Scientist: The site on this DUF4440 domain-containing protein from Pseudomonadota mixes greasy side chains with charged groups and exposed backbone. How does a binder cover such a surface while compensating the polar groups it takes away from water?

The target is: MQVEPIREEILRLERERCRALVARDLQALAGLMDDRLVHVHATGKVDDKAQYLEMVAQHIDFLRVERADMNVRVHGDTAIASGHLEQAIVLRESGEKRLMKAYATQVWIRSEGAWRQCAFQATNT

The starting design, an 82-residue minibinder, is: SDEELRRQIEDLVKRTKEALEEFIELYKDKGSKKAEELIAYIERGLVEHKQAHESGKVTGKQYKRLLAKLFDKIIFHYYQGF

Backbone model:
Amino acid sequence: MQVEPIREEILRLERERCRALVARDLQALAGLMDDRLVHVHATGKVDDKAQYLEMVAQHIDFLRVERADMNVRVHGDTAIASGHLEQAIVLRESGEKRLMKAYATQVWIRSEGAWRQCAFQATNT
Amino acid sequence: SDEELRRQIEDLVKRTKEALEEFIELYKDKGSKKAEELIAYIERGLVEHKQAHESGKVTGKQYKRLLAKLFDKIIFHYYQGF
Repeated sequence: MQVEPIREEILRLERERCRALVARDLQALAGLMDDRLVHVHATGKVDDKAQYLEMVAQHIDFLRVERADMNVRVHGDTAIASGHLEQAIVLRESGEKRLMKAYATQVWIRSEGAWRQCAFQATNT
Repeated sequence: SDEELRRQIEDLVKRTKEALEEFIELYKDKGSKKAEELIAYIERGLVEHKQAHESGKVTGKQYKRLLAKLFDKIIFHYYQGF
């Protein structure tokens, strides 16, 4: 299987993840995530899939989610993507806006013809 | 209504205390000075905002807004760090 089409698909999926966060499209987000997702927040808080979706549902509005300088490495049914992450958010109870910048590494796995994210970890920059 | 506002305030106080407990557990034994400062800030804020409301210095709507800022400060740092 050629690597360049897989890189393009992973980048497309990451753009969809960013869109879905901004739209608060929980169904789309869930469809992009492996059921055994490990999401590590910049604090080191570890969420599973349900916990992460709850955060998106309850606490934080995403105004803008952008990636830059993405590197995608493909090995069989595993893809490792890394790059800059910038998120502009609104905290729902107060309406206060925050900007966070991070470098994030994420892992996508292909199962039954579909790529899903199984790991995500960001470090503040 | 005044009764609905009272319920919203009571709910937000409860949720803020619960979020603070979770934040404390997340930072337990990490030695973070910034986390310790935030915890103290939130604890003081809960006391001071309640006293300001009870004394009439702030309205119920103002009190709710002050509580929302405390809650969201915990939420932001709980997920995003310092």

Colleague: Mostly through helix 3, which lies across the target's strands and loops, with help from helix 1. All structures and binding effects here come from computation, not measurement.

Scientist: What does H77T, in the binder's helix 3, do?

Colleague: It is predicted to bind worse. H77 only grazes target T43, yet the variant has no reliable modelled pose. The contacts don't explain why.

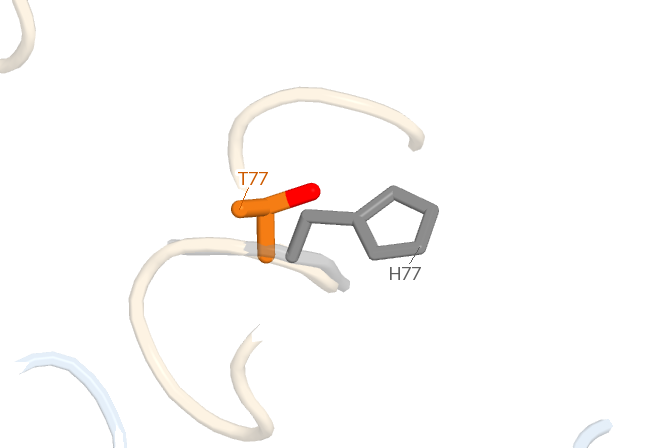
H77T has no target residue near enough to draw; close-ups show old side chains in gray, new ones in orange and target residues in blue. Each close-up shows one of several predicted models, with close polar atoms joined by dashes; the discussion ignores those that don't recur across predictions.

Scientist: And D72I, on the same helix?

Colleague: Predicted affinity decreases sharply. D72 rests against target L91, E93 and S94, hydrogen-bonding to the backbone of the latter two and to the serine side chain. Isoleucine cannot make those bonds, which may be why no convincing pose emerges.

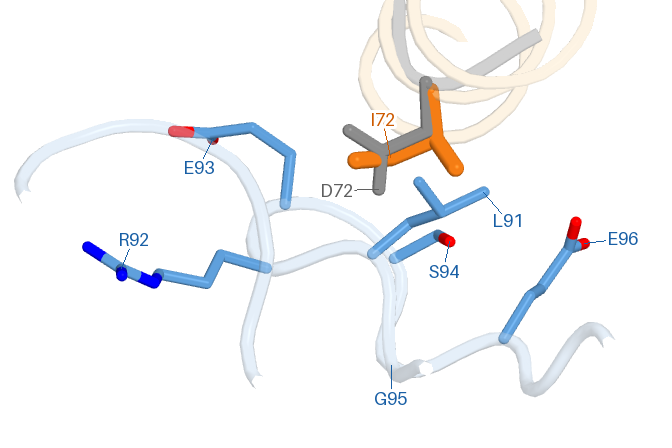
D72I, overlaid on the earlier pose, beside target residues L91 to E96.

Scientist: What about A68Q+D72I?

Colleague: The calculation strongly disfavors it. Binder A68 touches target E93 one helical turn from D72, and glutamine there fails to restore a dependable pose.

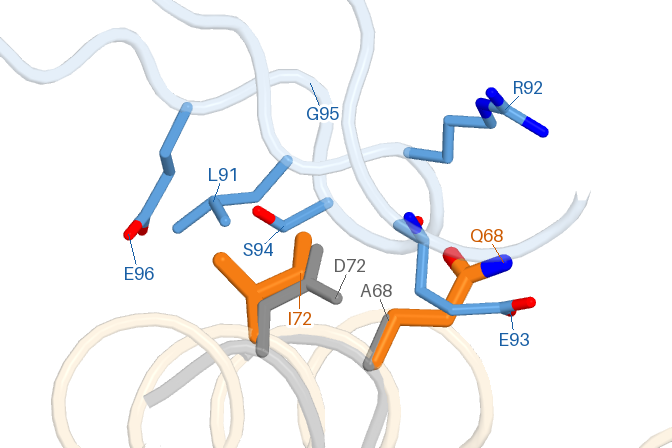
A68Q+D72I, overlaid on the earlier pose, near target E93 and S94.

Scientist: How does R65Q fare, earlier in helix 3?

Colleague: Predicted binding is improved. Arginine has no lasting target contact, whereas glutamine hydrogen-bonds to the backbone of target S94, plausibly securing that loop further. Binder F76 also gains target M100. This becomes the working design.

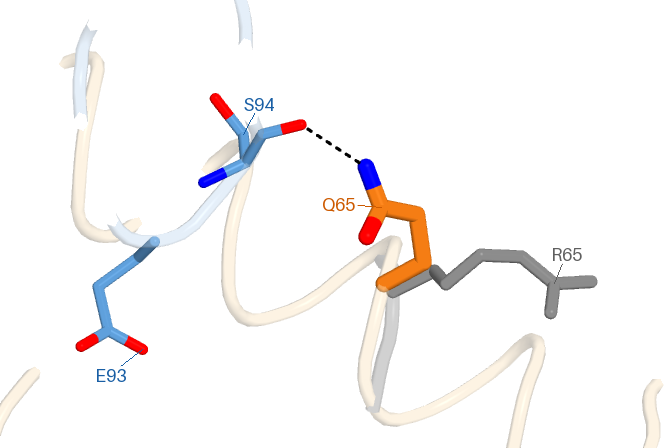
R65Q beside target E93 and S94.

Scientist: Suppose we add F76W, also in helix 3.

Colleague: Predicted binding is essentially unchanged, so F76 stays. Both rings contact target I89, L91 and R98, but tryptophan loses M100. Binder F82 gains contacts while binder Y79 and Q80 lose backbone hydrogen bonds, perhaps an even trade.

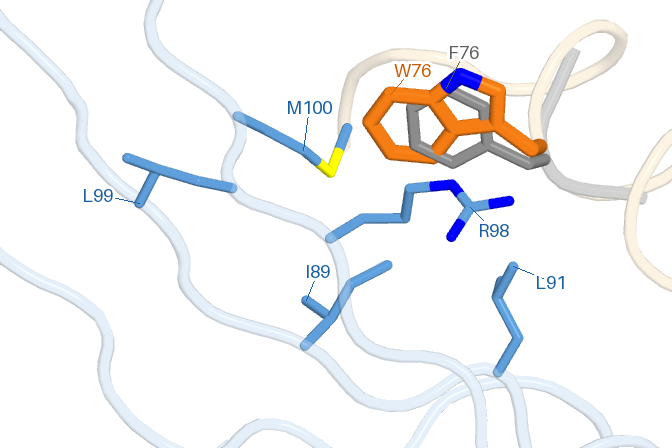
F76W with target I89, L91, R98 and M100.

Scientist: And Y27W+D72E?

Colleague: That variant is predicted to bind far worse, and its placement is uncertain. Y27, in helix 1, only brushes target T43. Glutamate keeps D72's charge but may be too long for its hydrogen bonds, though neither substitution is isolated.

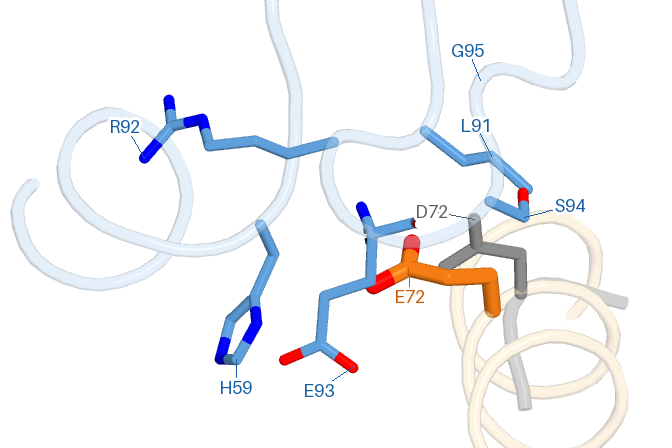
D72E with target H59, L91, E93 and S94.

Scientist: What happens with F76W+Q80F?

Colleague: Predicted affinity increases greatly, and both join the working design. W76 keeps phenylalanine's partners. Late in helix 3, F80 retains glutamine's contact with target M100 and backbone hydrogen bond to N124, and adds target I60 and I89. Since F76W alone changes little, covering these hydrophobic residues probably drives the gain, at least alongside W76, despite binder Y79 losing its backbone bond to target A42.

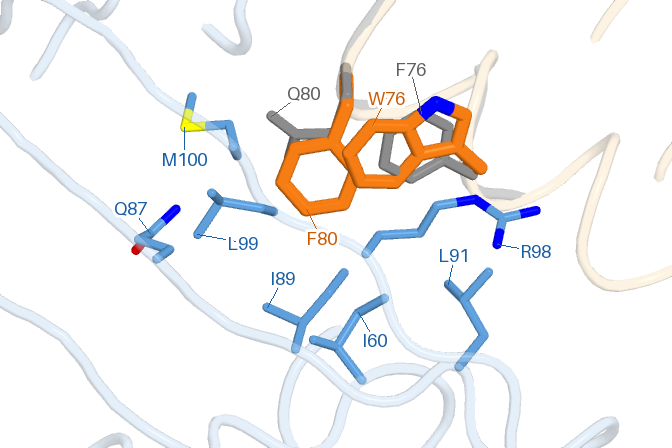
F76W+Q80F among target I60, I89, L91, R98 and M100.

Scientist: From there, what about W76F+F80T?

Colleague: Predicted binding is greatly reduced. F76 loses target M100, and T80 keeps only the backbone bond to target N124. Threonine seems too small to cover the hydrophobic patch.

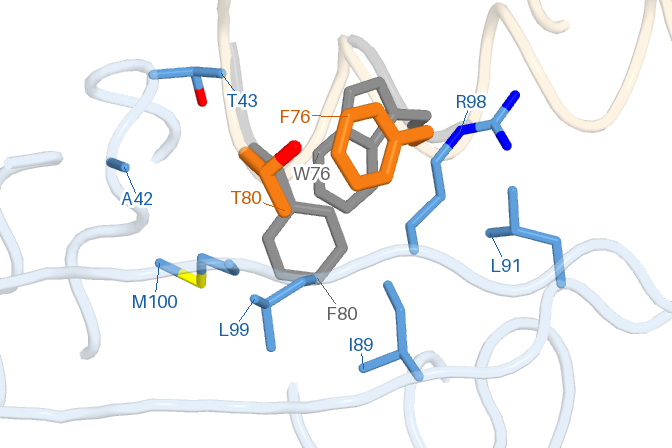
W76F+F80T with target I89, L91, R98 and M100.

Scientist: And Y27R+D72H?

Colleague: The pair is predicted to impair binding severely, leaving no trustworthy pose. Losing D72's hydrogen bonds is a likelier cause than losing Y27's faint contact with target T43, but both change together.

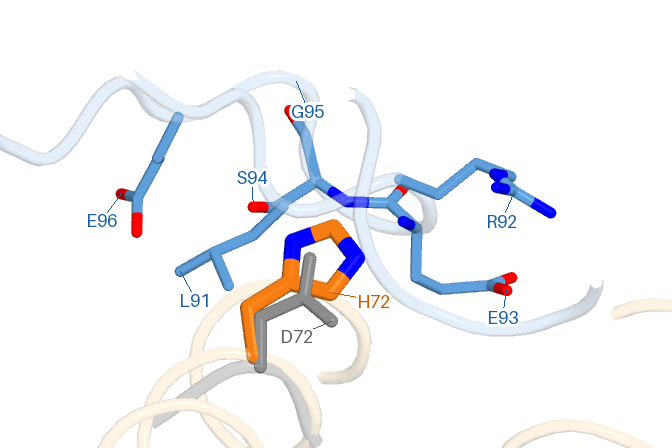
D72H, overlaid on the earlier pose, beside target residues L91 to E96.

Scientist: How about Y78Q+F82K, toward the binder's C-terminus?

Colleague: Predicted affinity decreases steeply, with no well-defined complex. Y78 lies against target K45 and bonds through its backbone to T43, while the terminal F82 just skims target N124. Either substitution could be responsible.

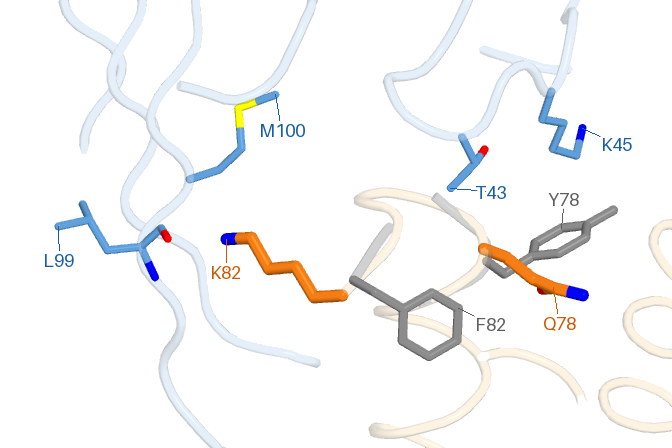
Y78Q+F82K, overlaid on the earlier pose, with target T43, K45, L99 and M100.

Scientist: What does F71Q do in helix 3?

Colleague: It is predicted to bind much worse. The ring spans target H59 and E93, but glutamine reaches only E93. That suggests packing against the histidine matters.

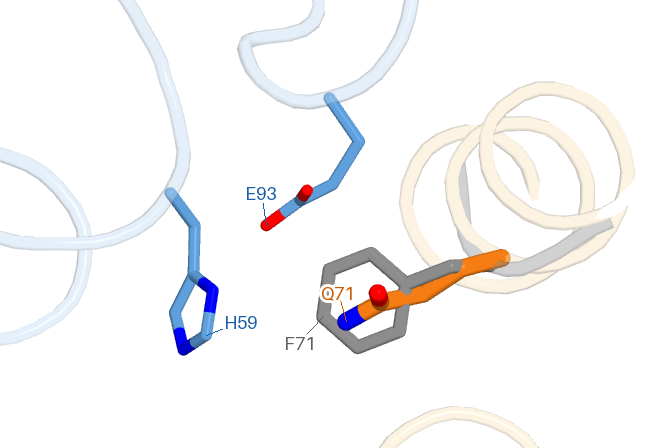
F71Q with target H59 and E93.

Scientist: And W76D+F82Y?

Colleague: Predicted binding is reduced. D76 forms a salt bridge with target R98, which Y82 also touches, but gives up target I89 and M100. Binder F80 loses target M100 and N124. The new charge pair and some fresh packing elsewhere apparently cannot make up for this.

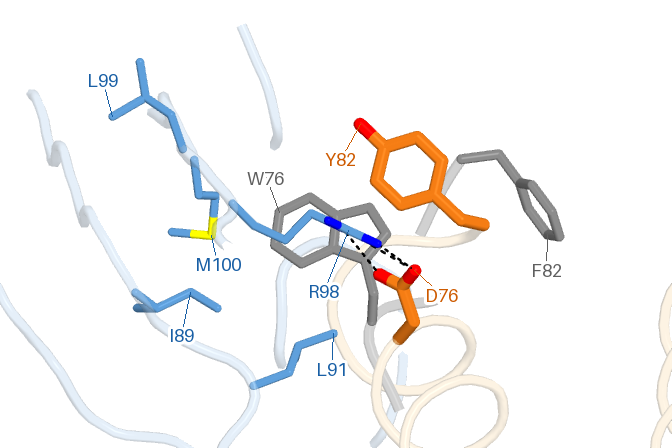
W76D+F82Y with target I89, L91, R98 and M100.

Scientist: What about L12R+F80Q?

Colleague: It is heavily disfavored by the calculation. In helix 1, R12 replaces leucine's packing against target E93 with a salt bridge. Q80 keeps target M100 but loses I60, I89 and the N124 bond, which probably costs more than the salt bridge returns.

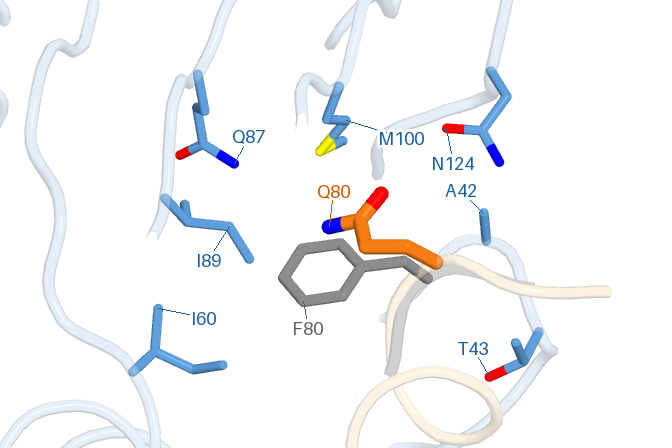
F80Q with target I60, I89, M100 and N124.

Scientist: And L26F+E43R, in helices 1 and 2?

Colleague: This variant is predicted to bind better and becomes the working design. By now L26 touches only target K45, whereas the broader phenylalanine covers T43, G44 and K45. Binder position 43 has no persistent target contact before or after, so the ring is the likelier contributor, although it isn't tested alone.

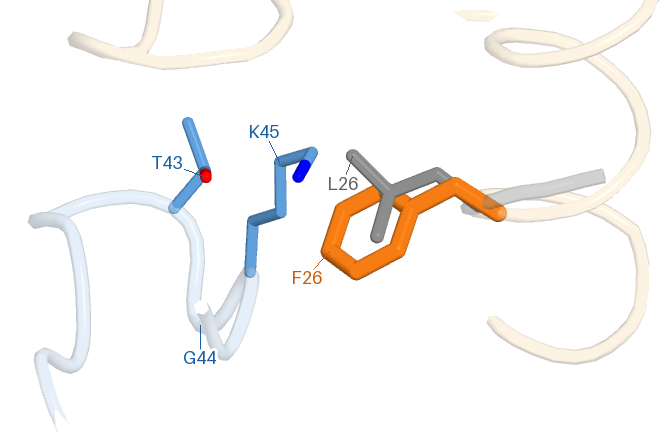
L26F beside target T43, G44 and K45.

Scientist: What does F80E do?

Colleague: It is predicted to impair binding greatly. Glutamate loses the ring's packing with target I60, I89 and M100, along with the N124 bond. A carboxylate presumably suits this greasy patch poorly, and binder Y79 regaining its bond to target A42 doesn't compensate.

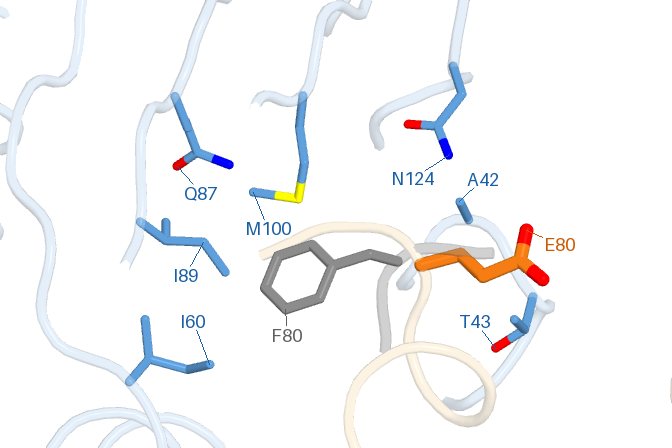
F80E with target A42, I60, I89, M100 and N124.

Scientist: How does D72Y+Y79W fare?

Colleague: Predicted affinity decreases a great deal. Y72 hydrogen-bonds to target H59 instead of the E93 and S94 loop. W79 keeps target H41 and M55, trades K45 for H59 and I60, and bonds to the A42 backbone. The binder shifts, and its R15 loses a salt bridge to target E93. The new contacts apparently cannot replace the original hold on the loop.

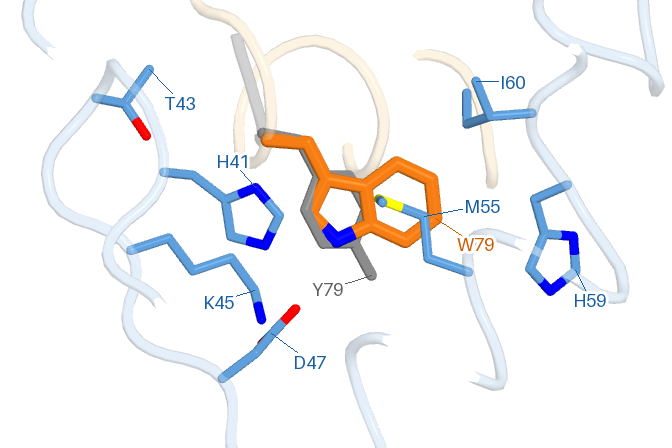
Y79W among target H41, K45, M55, H59 and I60.

Scientist: And D72H by itself?

Colleague: Predicted binding is sharply reduced, with no credible pose, so this substitution is damaging even without Y27R. Histidine can hydrogen-bond, but its ring probably cannot reproduce aspartate's compact, charged fit against target E93 and S94.

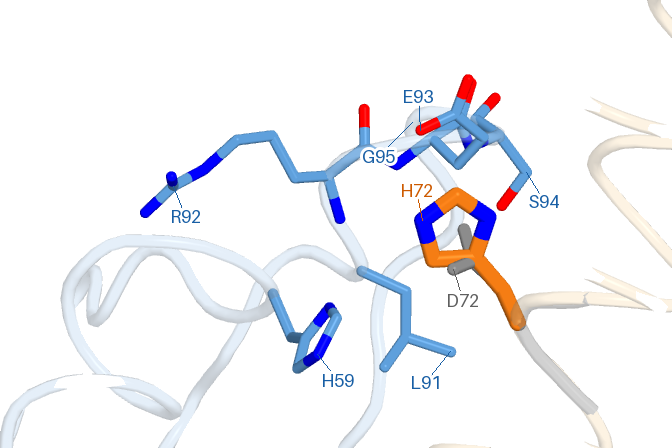
D72H, overlaid on the earlier pose, with target H59, L91, E93 and S94.

Scientist: What about Y78Q+F80S?

Colleague: The calculation disfavors it. Q78 preserves tyrosine's contacts with target T43 and K45. S80 keeps the backbone bond to target N124 but loses I60, I89 and M100, again pointing to the missing ring.

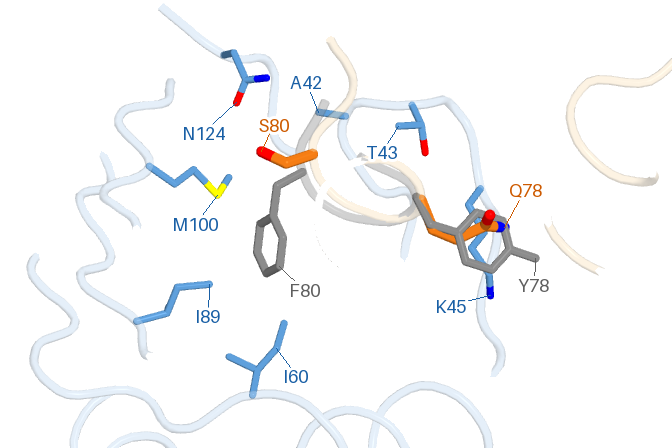
Y78Q+F80S with target T43, K45, I60, I89, M100 and N124.

Scientist: Which design comes out best overall?

Colleague: The one carrying L26F+E43R+R65Q+F76W+Q80F. It is predicted to bind far better than the start, with a confidently modelled interface.

Its sequence is: SDEELRRQIEDLVKRTKEALEEFIEFYKDKGSKKAEELIAYIRRGLVEHKQAHESGKVTGKQYKQLLAKLFDKIIWHYYFGF

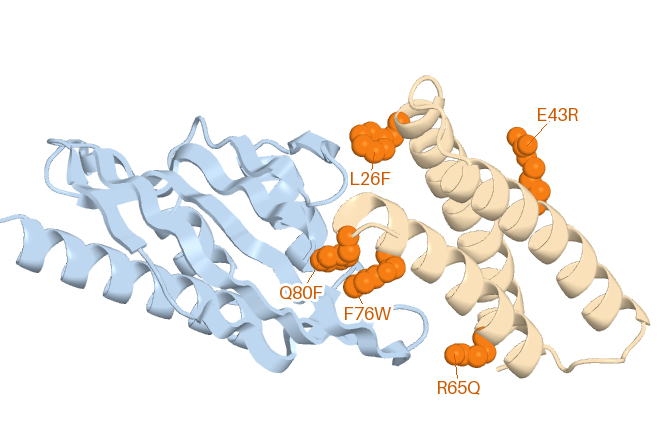
The whole final complex, with the target pale blue, the binder pale orange and side chains that differ from the start as orange spheres.

Scientist: So what does this target want from a binder?

Colleague: The predictions favor precise polar contacts beside broad aromatic packing. At the target's E93 and S94 loop, they favor aspartate at binder position 72, supported by glutamine at 65. On the hydrophobic surface, they favor phenylalanine at 80 against target I60, I89 and M100, with an aromatic at 76 over target I89, L91 and R98. Binder F71 covers target H59, while binder F26, Y78 and Y79 gather around target K45, though the evidence for those three comes only from paired substitutions.

The calculations argue against replacing D72, threonine at 77, glutamine at 71, and small, polar or charged side chains at 80. Variants that gain a salt bridge while surrendering aromatic packing are also predicted to bind worse.